# Substitutions in a minibinder against an EthD domain-containing protein

The target was an EthD domain-containing protein from Actinomycetota.

Target sequence: MADRLMLVFTNPIQGQDEAFNDWYDTRHVVDVLNVPGVVAVQRYDLAPMTLPDGDAAPAELPPPAHRYLAVYELADDPDSVMNEFLSRAADGRLPLSETLDLTSISMTTWSARGERTTVT

Starting minibinder sequence: SIEAQLAYLEEQIKQFPGVPFNLLVDRVKEYLEKAKNASGEEREKNRRQARRFLLLLLPSYRYMQARKAAQ

Backbone model:
């Protein structure tokens, strides 16, 4: 995985998951990979978490705010990538489906902290 | 309103002259103008599109503002 990532958390408009995912998987991924500096993308669905019953089940866990995540691996400055993404969204080279709920979108950039740790 | 939020954001984005926010502002203005020249469902359609570009502008502005504050 690259040292720099952009994480984009999304929700579809209520009831529009199928159309949202069809657009994302067949059109959006290609458009995003065309943005200079984006070298890979992996989509993830929110995975349900089953916690054990009993004292360890925290009632205070905030509910997840998003059902879908796209992880973009970056080879360029995140600000440069973000600027080009916005330019393409504005000029129509990267059209955004109306099934994407723009009121809840979260976009953040991340840098690796140290070296990757694996089982030994 | 869309117009009031756009006017506020137009002033705020001057802090980030290297970011191409003007392209998104131009799209919002384009759809607002089309809505002024339309009625009924066509007006509503154009106002929805203007709002969608405004909603893309908002999180991008918040992202840049947060990065500036961290410096």
């Amino acid at each position: 995985m690259a040292d720099r990532l952009m994480l984009v958390f999304t929700n579809p408009i209520q009831g529009q998951d199928e159309a949202f995912n069809d657009w994302y998987d067949t059109r959006h991924v290609v458009d995003v990979l065309n943005v200079p500096g984006v070298v890979a993308v992996q989509r993830y669905d929110l995975a349900p978490m089953t916690l054990p019953d009993g004292d360890a089940a925290p009632a205070e866990l905030p509910p997840p705010a998003h059902r879908y995540l796209a992880v973009y691996e970056l080879a360029d400055d995140p600000d440069s990538v973000m600027n080009e993404f916005l330019s393409r969204a504005a000029d129509g080279r990267l059209p955004l489906s109306e099934t994407l709920d723009l009121t809840s979108i979260s976009m953040t950039t991340w840098s690796a902290r140290g070296e990757r740790t694996t089982v030994t | 309103s869309i117009e009031a939020q756009l006017a506020y954001l137009e002033e705020q984005i001057k802090q980030f002259p290297g970011v191409p926010f003007n392209l998104l502002v131009d799209r919002v203005k384009e759809y607002l103008e089309k809505a002024k020249n339309a009625s009924g469902e066509e007006r509503e359609k154009n106002r929805r599109q203007a709002r969608r570009f405004l909603l893309l502008l908002l999180p991008s502005y918040r992202y840049m503002q947060a990065r500036k504050a961290a410096q």

Binding was never measured; all structures and outcomes described here were computational predictions.

## D26N

The D26N variant's predicted affinity for the target was maintained. Neither Asp26 nor Asn26, in binder helix 2, made a lasting target contact, consistent with the charge mattering little. The starting design was retained.

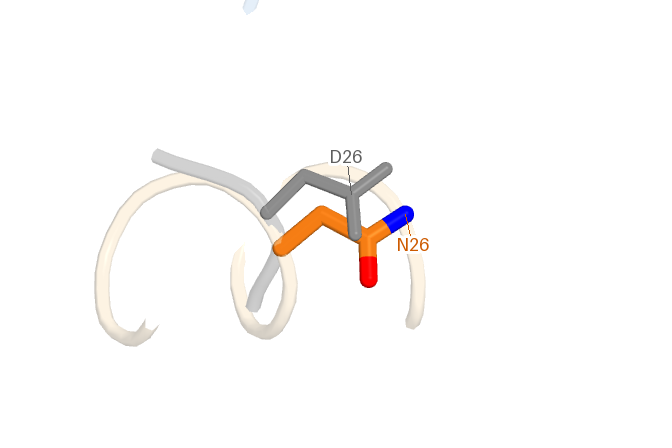
D26N, with the old side chain in gray and the new one in orange; target residues, blue in other close-ups, are too distant to appear. In every panel, a dashed line is a polar contact in that particular model; only those that persist from model to model count as bonds in the text.

## F53L

F53L was predicted to destabilize the complex, and was discarded. Phe53, in binder helix 3, had only grazed target Ala89 and Ala90, yet the leucine variant could not be placed reliably on the target. Such light contacts did not explain the loss.

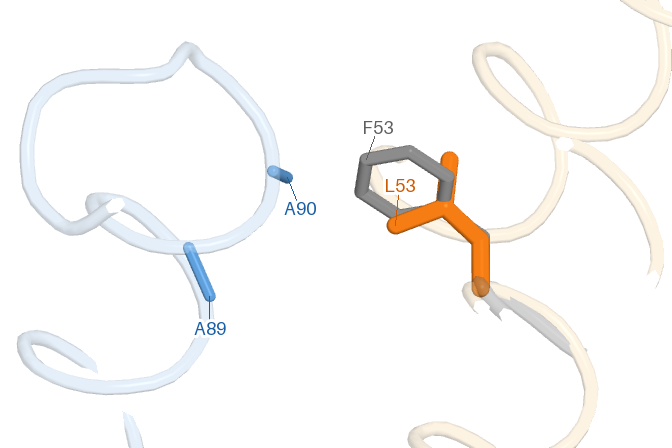
F53L beside target Ala89 and Ala90.

## F53Y, L56W and R67N

Set against the best design so far, the F53Y/L56W/R67N variant showed inferior predicted binding and was dropped. Its position on the target was uncertain. Besides altering Phe53, these helix 3 substitutions replaced Leu56, which had rested against target Leu86 and Leu96, and Arg67, which had formed a salt bridge with target Asp79. Crowding by tryptophan or loss of the charge pair could have contributed.

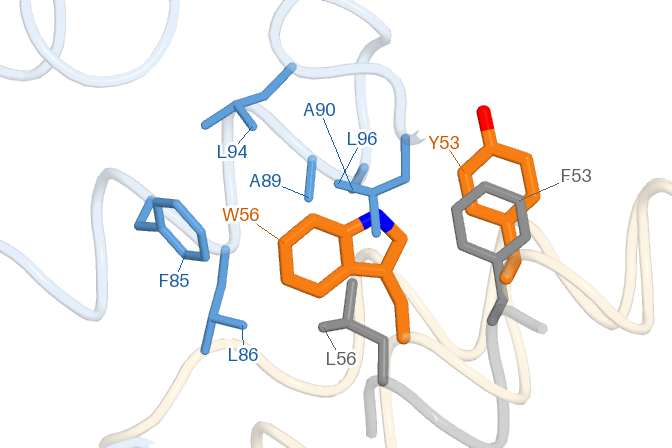
L56W and F53Y with target Phe85, Leu86, Ala89, Ala90, Leu94 and Leu96.

## Q5M, G18D and M64F

Predicted affinity after Q5M, G18D and M64F stood above that of the best design so far, and all three were carried forward. Binder position 5, in helix 1, remained out of steady contact, and loop position 18 still only brushed target Asn83. In helix 3, Met64 had skimmed target Asp79, Met82 and Asn83, whereas Phe64 lay firmly against the first two. Binder Leu56 lost its contact with target Leu86. The aromatic ring was a plausible source of the gain, although this variant did not isolate it.

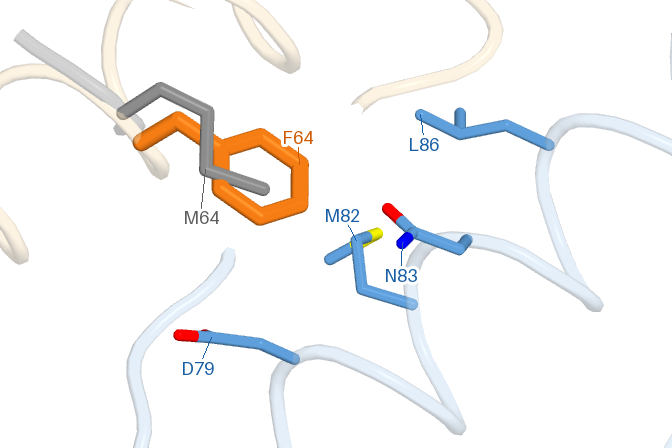
M64F with target Asp79, Met82, Asn83 and Leu86.

## L23V

After L23V, the binder was expected to bind much more loosely, so Leu23 was kept. This helix 2 leucine had leaned on target Ser87, while valine met target Ala90 instead. The shorter, β-branched side chain may have fitted less well between the helices.

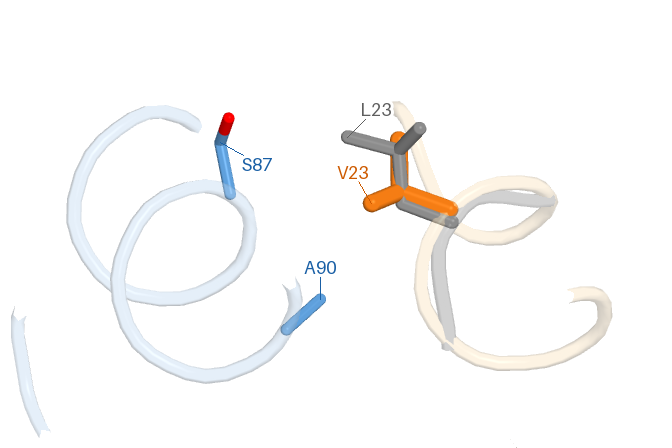
L23V near target Ser87 and Ala90.

## R52M and L58R

The R52M/L58R variant's predicted affinity increased, and it became the best design so far. Both positions lay in binder helix 3. Arg52 had hydrogen-bonded to the backbone of target Ser97 and Leu100, contacted Leu102, and formed a salt bridge with Glu98. Met52 exchanged these interactions for nonpolar contact with target Leu96, while position 58 made no steady contact before or after. A hydrophobic side chain may have suited this leucine-rich loop, but the two substitutions were not separated.

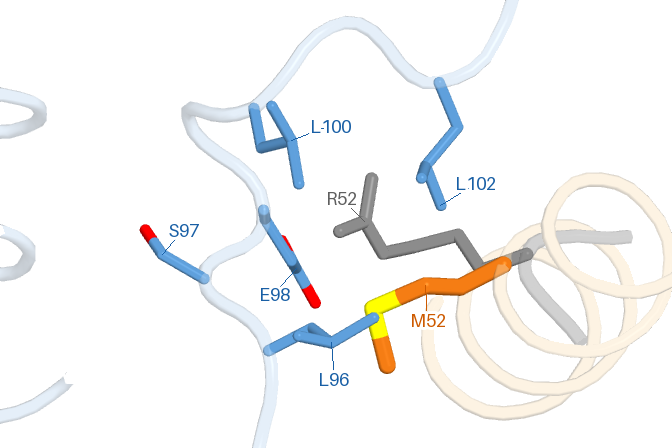
R52M with target Leu96, Ser97, Glu98, Leu100 and Leu102.

## E44R

E44R left the complex essentially unchanged in the prediction and was not adopted. Position 44, in binder helix 3, had no persistent target contact with either charge.

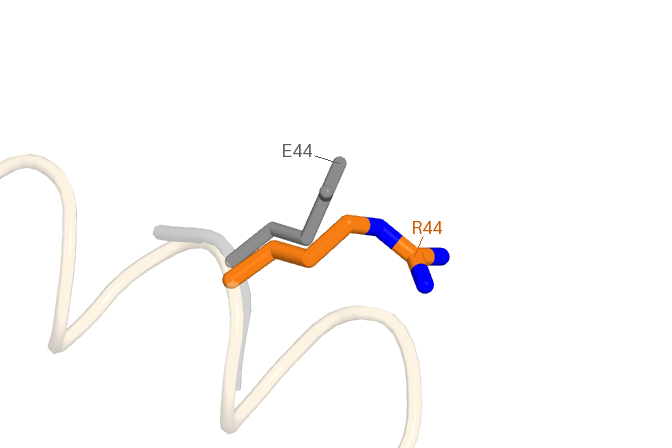
E44R, with no target residue near enough to be drawn.

## R27H, F53L and P59F

Compared with the best design so far, the R27H/F53L/P59F variant had far inferior predicted binding and was set aside. Binder His27, like arginine, contacted target Ala90 and hydrogen-bonded to its backbone, while Leu53 grazed only target Ala89. In helix 3, Phe59 kept proline's contacts with target Ile105 and Met107 and added Met82. Binder Met52 also reached target Glu98. The added contacts thus brought no net benefit. Bulk at position 59 may have interfered, but F53L had already been unfavorable alone.

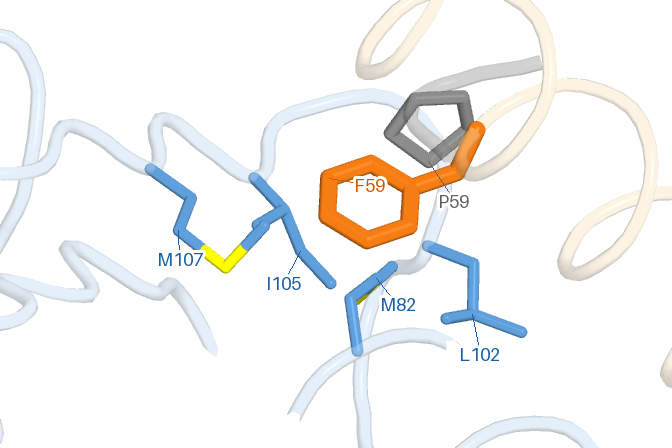
P59F with target Met82, Leu102, Ile105 and Met107.

## L55I

Modelled affinity after L55I stood far below that of the best design so far, and leucine was retained. Both isomers, in binder helix 3, lay against target Leu102 and Thr103, so the contacts did not explain the difference. Isoleucine's branching near the backbone may have compromised the fit or the helix.

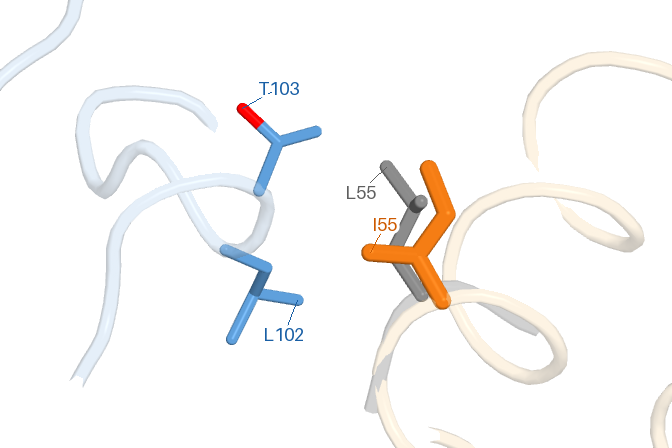
L55I against target Leu102 and Thr103.

## R48N, Y63H and R67K

After R48N, Y63H and R67K, the binder was predicted to bind far more loosely, and none was kept. No dependable binding arrangement emerged. In binder helix 3, Arg48 and Arg67 had formed salt bridges with target Glu98 and Asp79, respectively. Tyr63 had hydrogen-bonded to target Asp79 and contacted Met82 and Thr109. Asparagine removed a charge and histidine shortened the aromatic side chain, but their individual effects were unresolved.

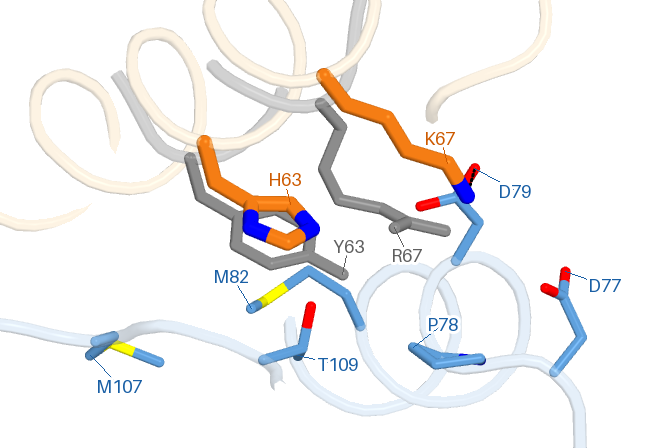
Y63H and R67K with target Asp77, Pro78, Asp79, Met82, Met107 and Thr109.

## R27E, F64M and R67L

The R27E/F64M/R67L variant's predicted affinity decreased sharply, and it was discarded. Its placement was too uncertain to assign contacts. The substitutions removed binder Arg27's hydrogen-bond donor to the target Ala90 backbone, the Phe64 ring against target Asp79 and Met82, and Arg67's charge opposite Asp79. Any of these losses could have mattered.

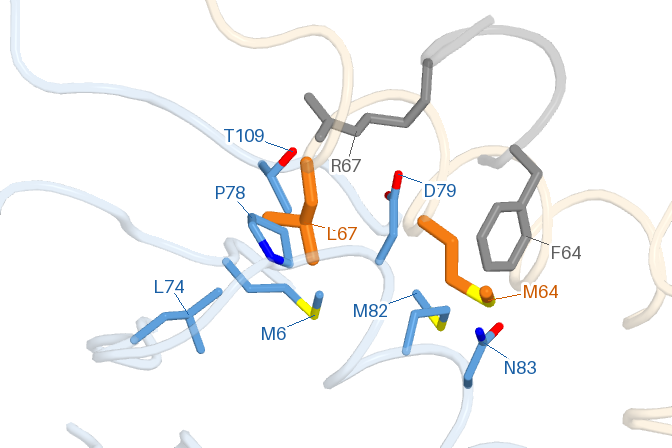
R67L and F64M, overlaid on the earlier design's pose, with target Met6, Leu74, Pro78, Asp79, Met82, Asn83 and Thr109.

## F64M

F64M alone was predicted to destabilize the complex strongly, so phenylalanine stayed. Binder Met64 still contacted target Met82 but lost the packing against Asp79. This reversion suggested that the broad, rigid ring had contributed to the earlier Q5M/G18D/M64F gain.

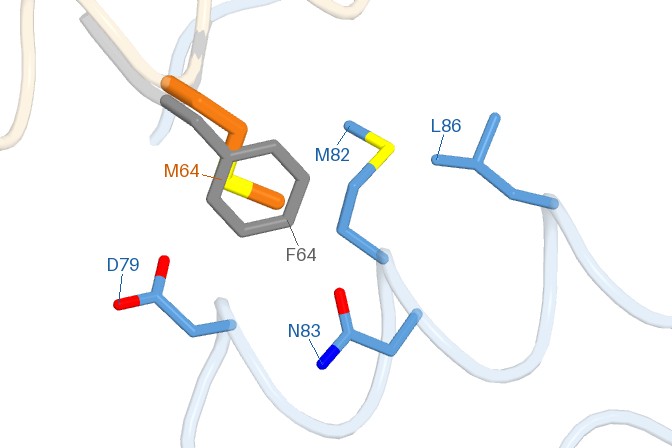
F64M beside target Asp79, Met82, Asn83 and Leu86.

## F64H and R67K

Against the best design so far, the F64H/R67K variant's computed binding was far inferior, and it was not pursued. Binder Lys67 preserved the salt bridge and lay against target Asp79, but His64 only brushed that residue and lost Met82. New contacts of binder Leu24 with target Leu86, and binder Phe53 with target Ala90, did not compensate. The weaker packing at position 64 was a plausible cause.

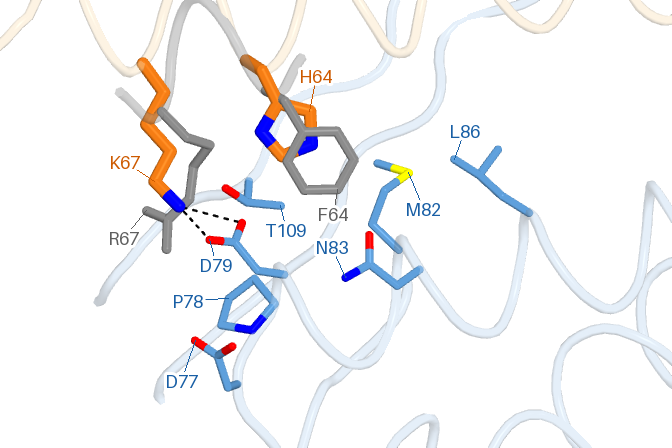
R67K and F64H with target Asp77, Pro78, Asp79, Met82, Asn83, Leu86 and Thr109.

## P20A

Predicted affinity after P20A stood far below that of the best design so far, and proline was kept. Pro20, in the loop before binder helix 2, had rested on target Asn83. Alanine retained this contact and added target Leu86, and binder Phe64 also reached Asn83. The contacts therefore did not account for the loss; proline's rigidity may have held the loop in a favorable shape.

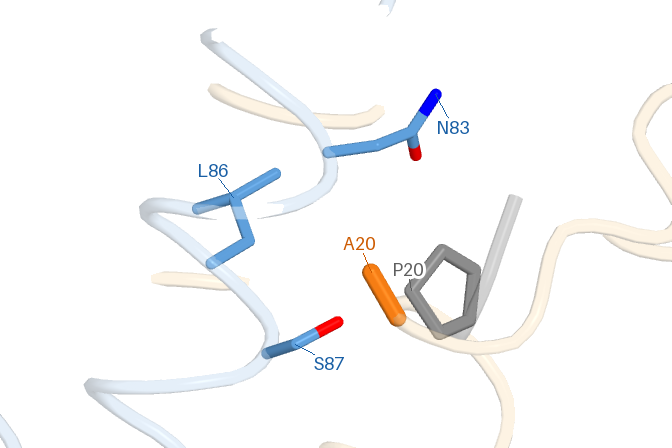
P20A near target Asn83, Leu86 and Ser87.

## P59A

After P59A, the binder was predicted to bind much more tightly, and this variant became the best design so far. Binder Pro59 had pressed against target Ile105 and Met107, which alanine touched only lightly. Proline disrupts backbone hydrogen bonding within a helix, so alanine may have let helix 3 settle better. The earlier Phe59 variant had also lacked proline, but carried a bulky ring and two other substitutions.

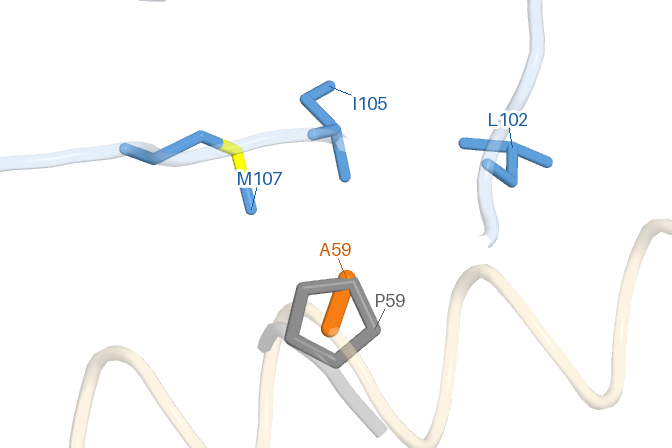
P59A facing target Leu102, Ile105 and Met107.

## F21W, S60G and Y63L

The F21W/S60G/Y63L variant's predicted affinity decreased greatly, and it was dropped. Binder position 21, in helix 2, grazed target Leu86 as either residue. Ser60 had sat against Leu86, whereas Gly60 only skimmed it and target Met107. Binder Leu63 kept target Met82 and Met107 but lost tyrosine's contact with Met6 and its hydrogen bonds to Asp79 and Thr109.

Elsewhere, binder Leu24, Met52 and Arg67 gained interactions with target Leu86, Leu102 and Thr109, respectively, while binder Arg48 lost its salt bridge. Removal of the tyrosine hydroxyl and glycine's poor helix propensity could both have contributed.

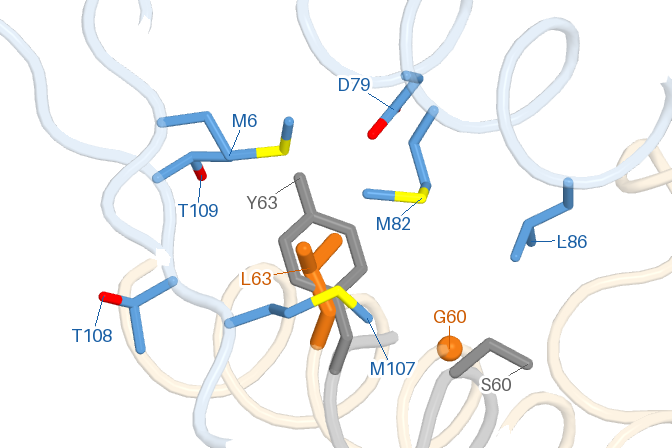
Y63L and S60G with target Met6, Asp79, Met82, Leu86, Met107, Thr108 and Thr109.

## Y63R

Y63R was predicted to destabilize the complex severely and was not kept. The model could not settle on a bound position. Binder Tyr63 had combined a ring against target Met6, Met82 and Met107 with hydrogen bonds to Asp79 and Thr109. Arginine, like histidine and leucine before it, presumably could not fill both roles.

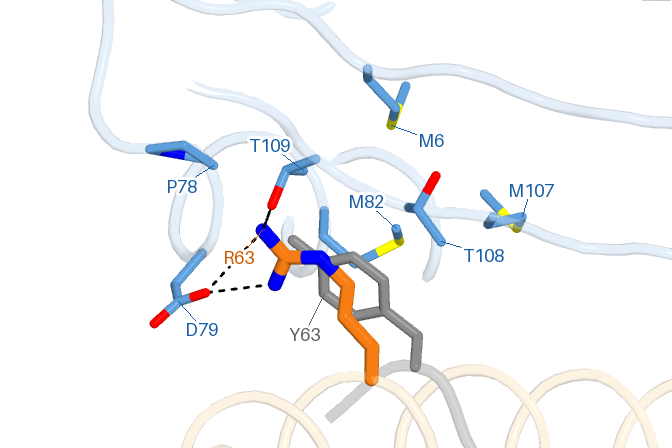
Y63R with target Met6, Pro78, Asp79, Met82, Met107, Thr108 and Thr109.

## F64H

Set against the best design so far, the F64H variant showed far inferior predicted binding and was discarded. Binder His64 merely skimmed target Asp79, Met82 and Asn83. Neighboring Tyr63 lost target Met6 and Met107 while gaining packing against Thr109. Binder Arg67 added a hydrogen bond to target Thr109, and binder Leu24 reached target Leu86. A smaller, more polar ring apparently could not replace phenylalanine.

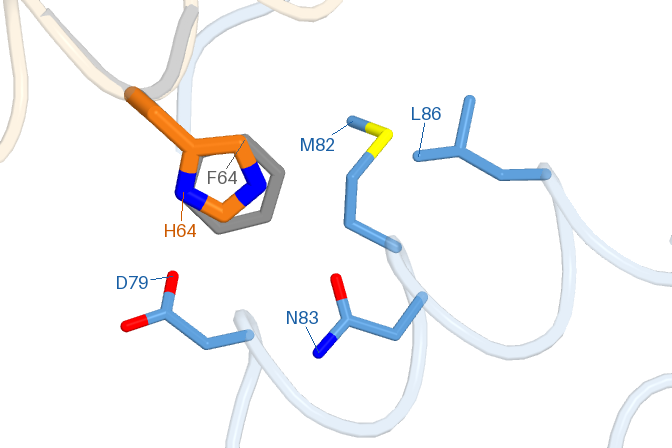
F64H beside target Asp79, Met82, Asn83 and Leu86.

## Final design and target preferences

The best design overall carried Q5M, G18D, R52M, L58R, P59A and M64F. It was predicted to bind far better than the starting design, with a confidently modelled interface.

Final sequence: SIEAMLAYLEEQIKQFPDVPFNLLVDRVKEYLEKAKNASGEEREKNRRQARMFLLLLRASYRYFQARKAAQ

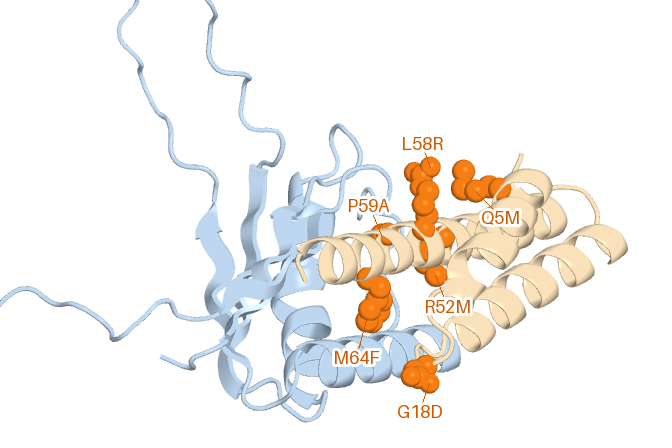
The final complex, with the target in pale blue, the binder in pale orange and the side chains changed from the start as orange spheres.

The predictions favored an interface carried mainly by binder helix 3. Tyr63 supplied a ring and hydroxyl for the target's methionine cluster and its polar rim, Phe64 covered target Asp79 and Met82, and position 59 did best with a small, helix-forming alanine. Leu55 suited target Leu102 and Thr103, while Pro20 and Leu23 suited target Asn83 and Ser87.

Other features of the favored design were never varied alone. Nonpolar Met52 and Leu56 met target Leu96, Leu56 and small Ser60 met target Leu86, and Leu24 and Arg27 engaged target Ala90. Arg48 and Arg67 supplied positive charges opposite target Glu98 and Asp79.

The predictions disfavored β-branched replacements for Leu23 and Leu55, proline at position 59, and the tested replacements of Pro20, Phe53, Tyr63 and Phe64. Charge changes at the noncontacting positions 26 and 44 made little difference, and additional contacts did not by themselves improve predicted binding.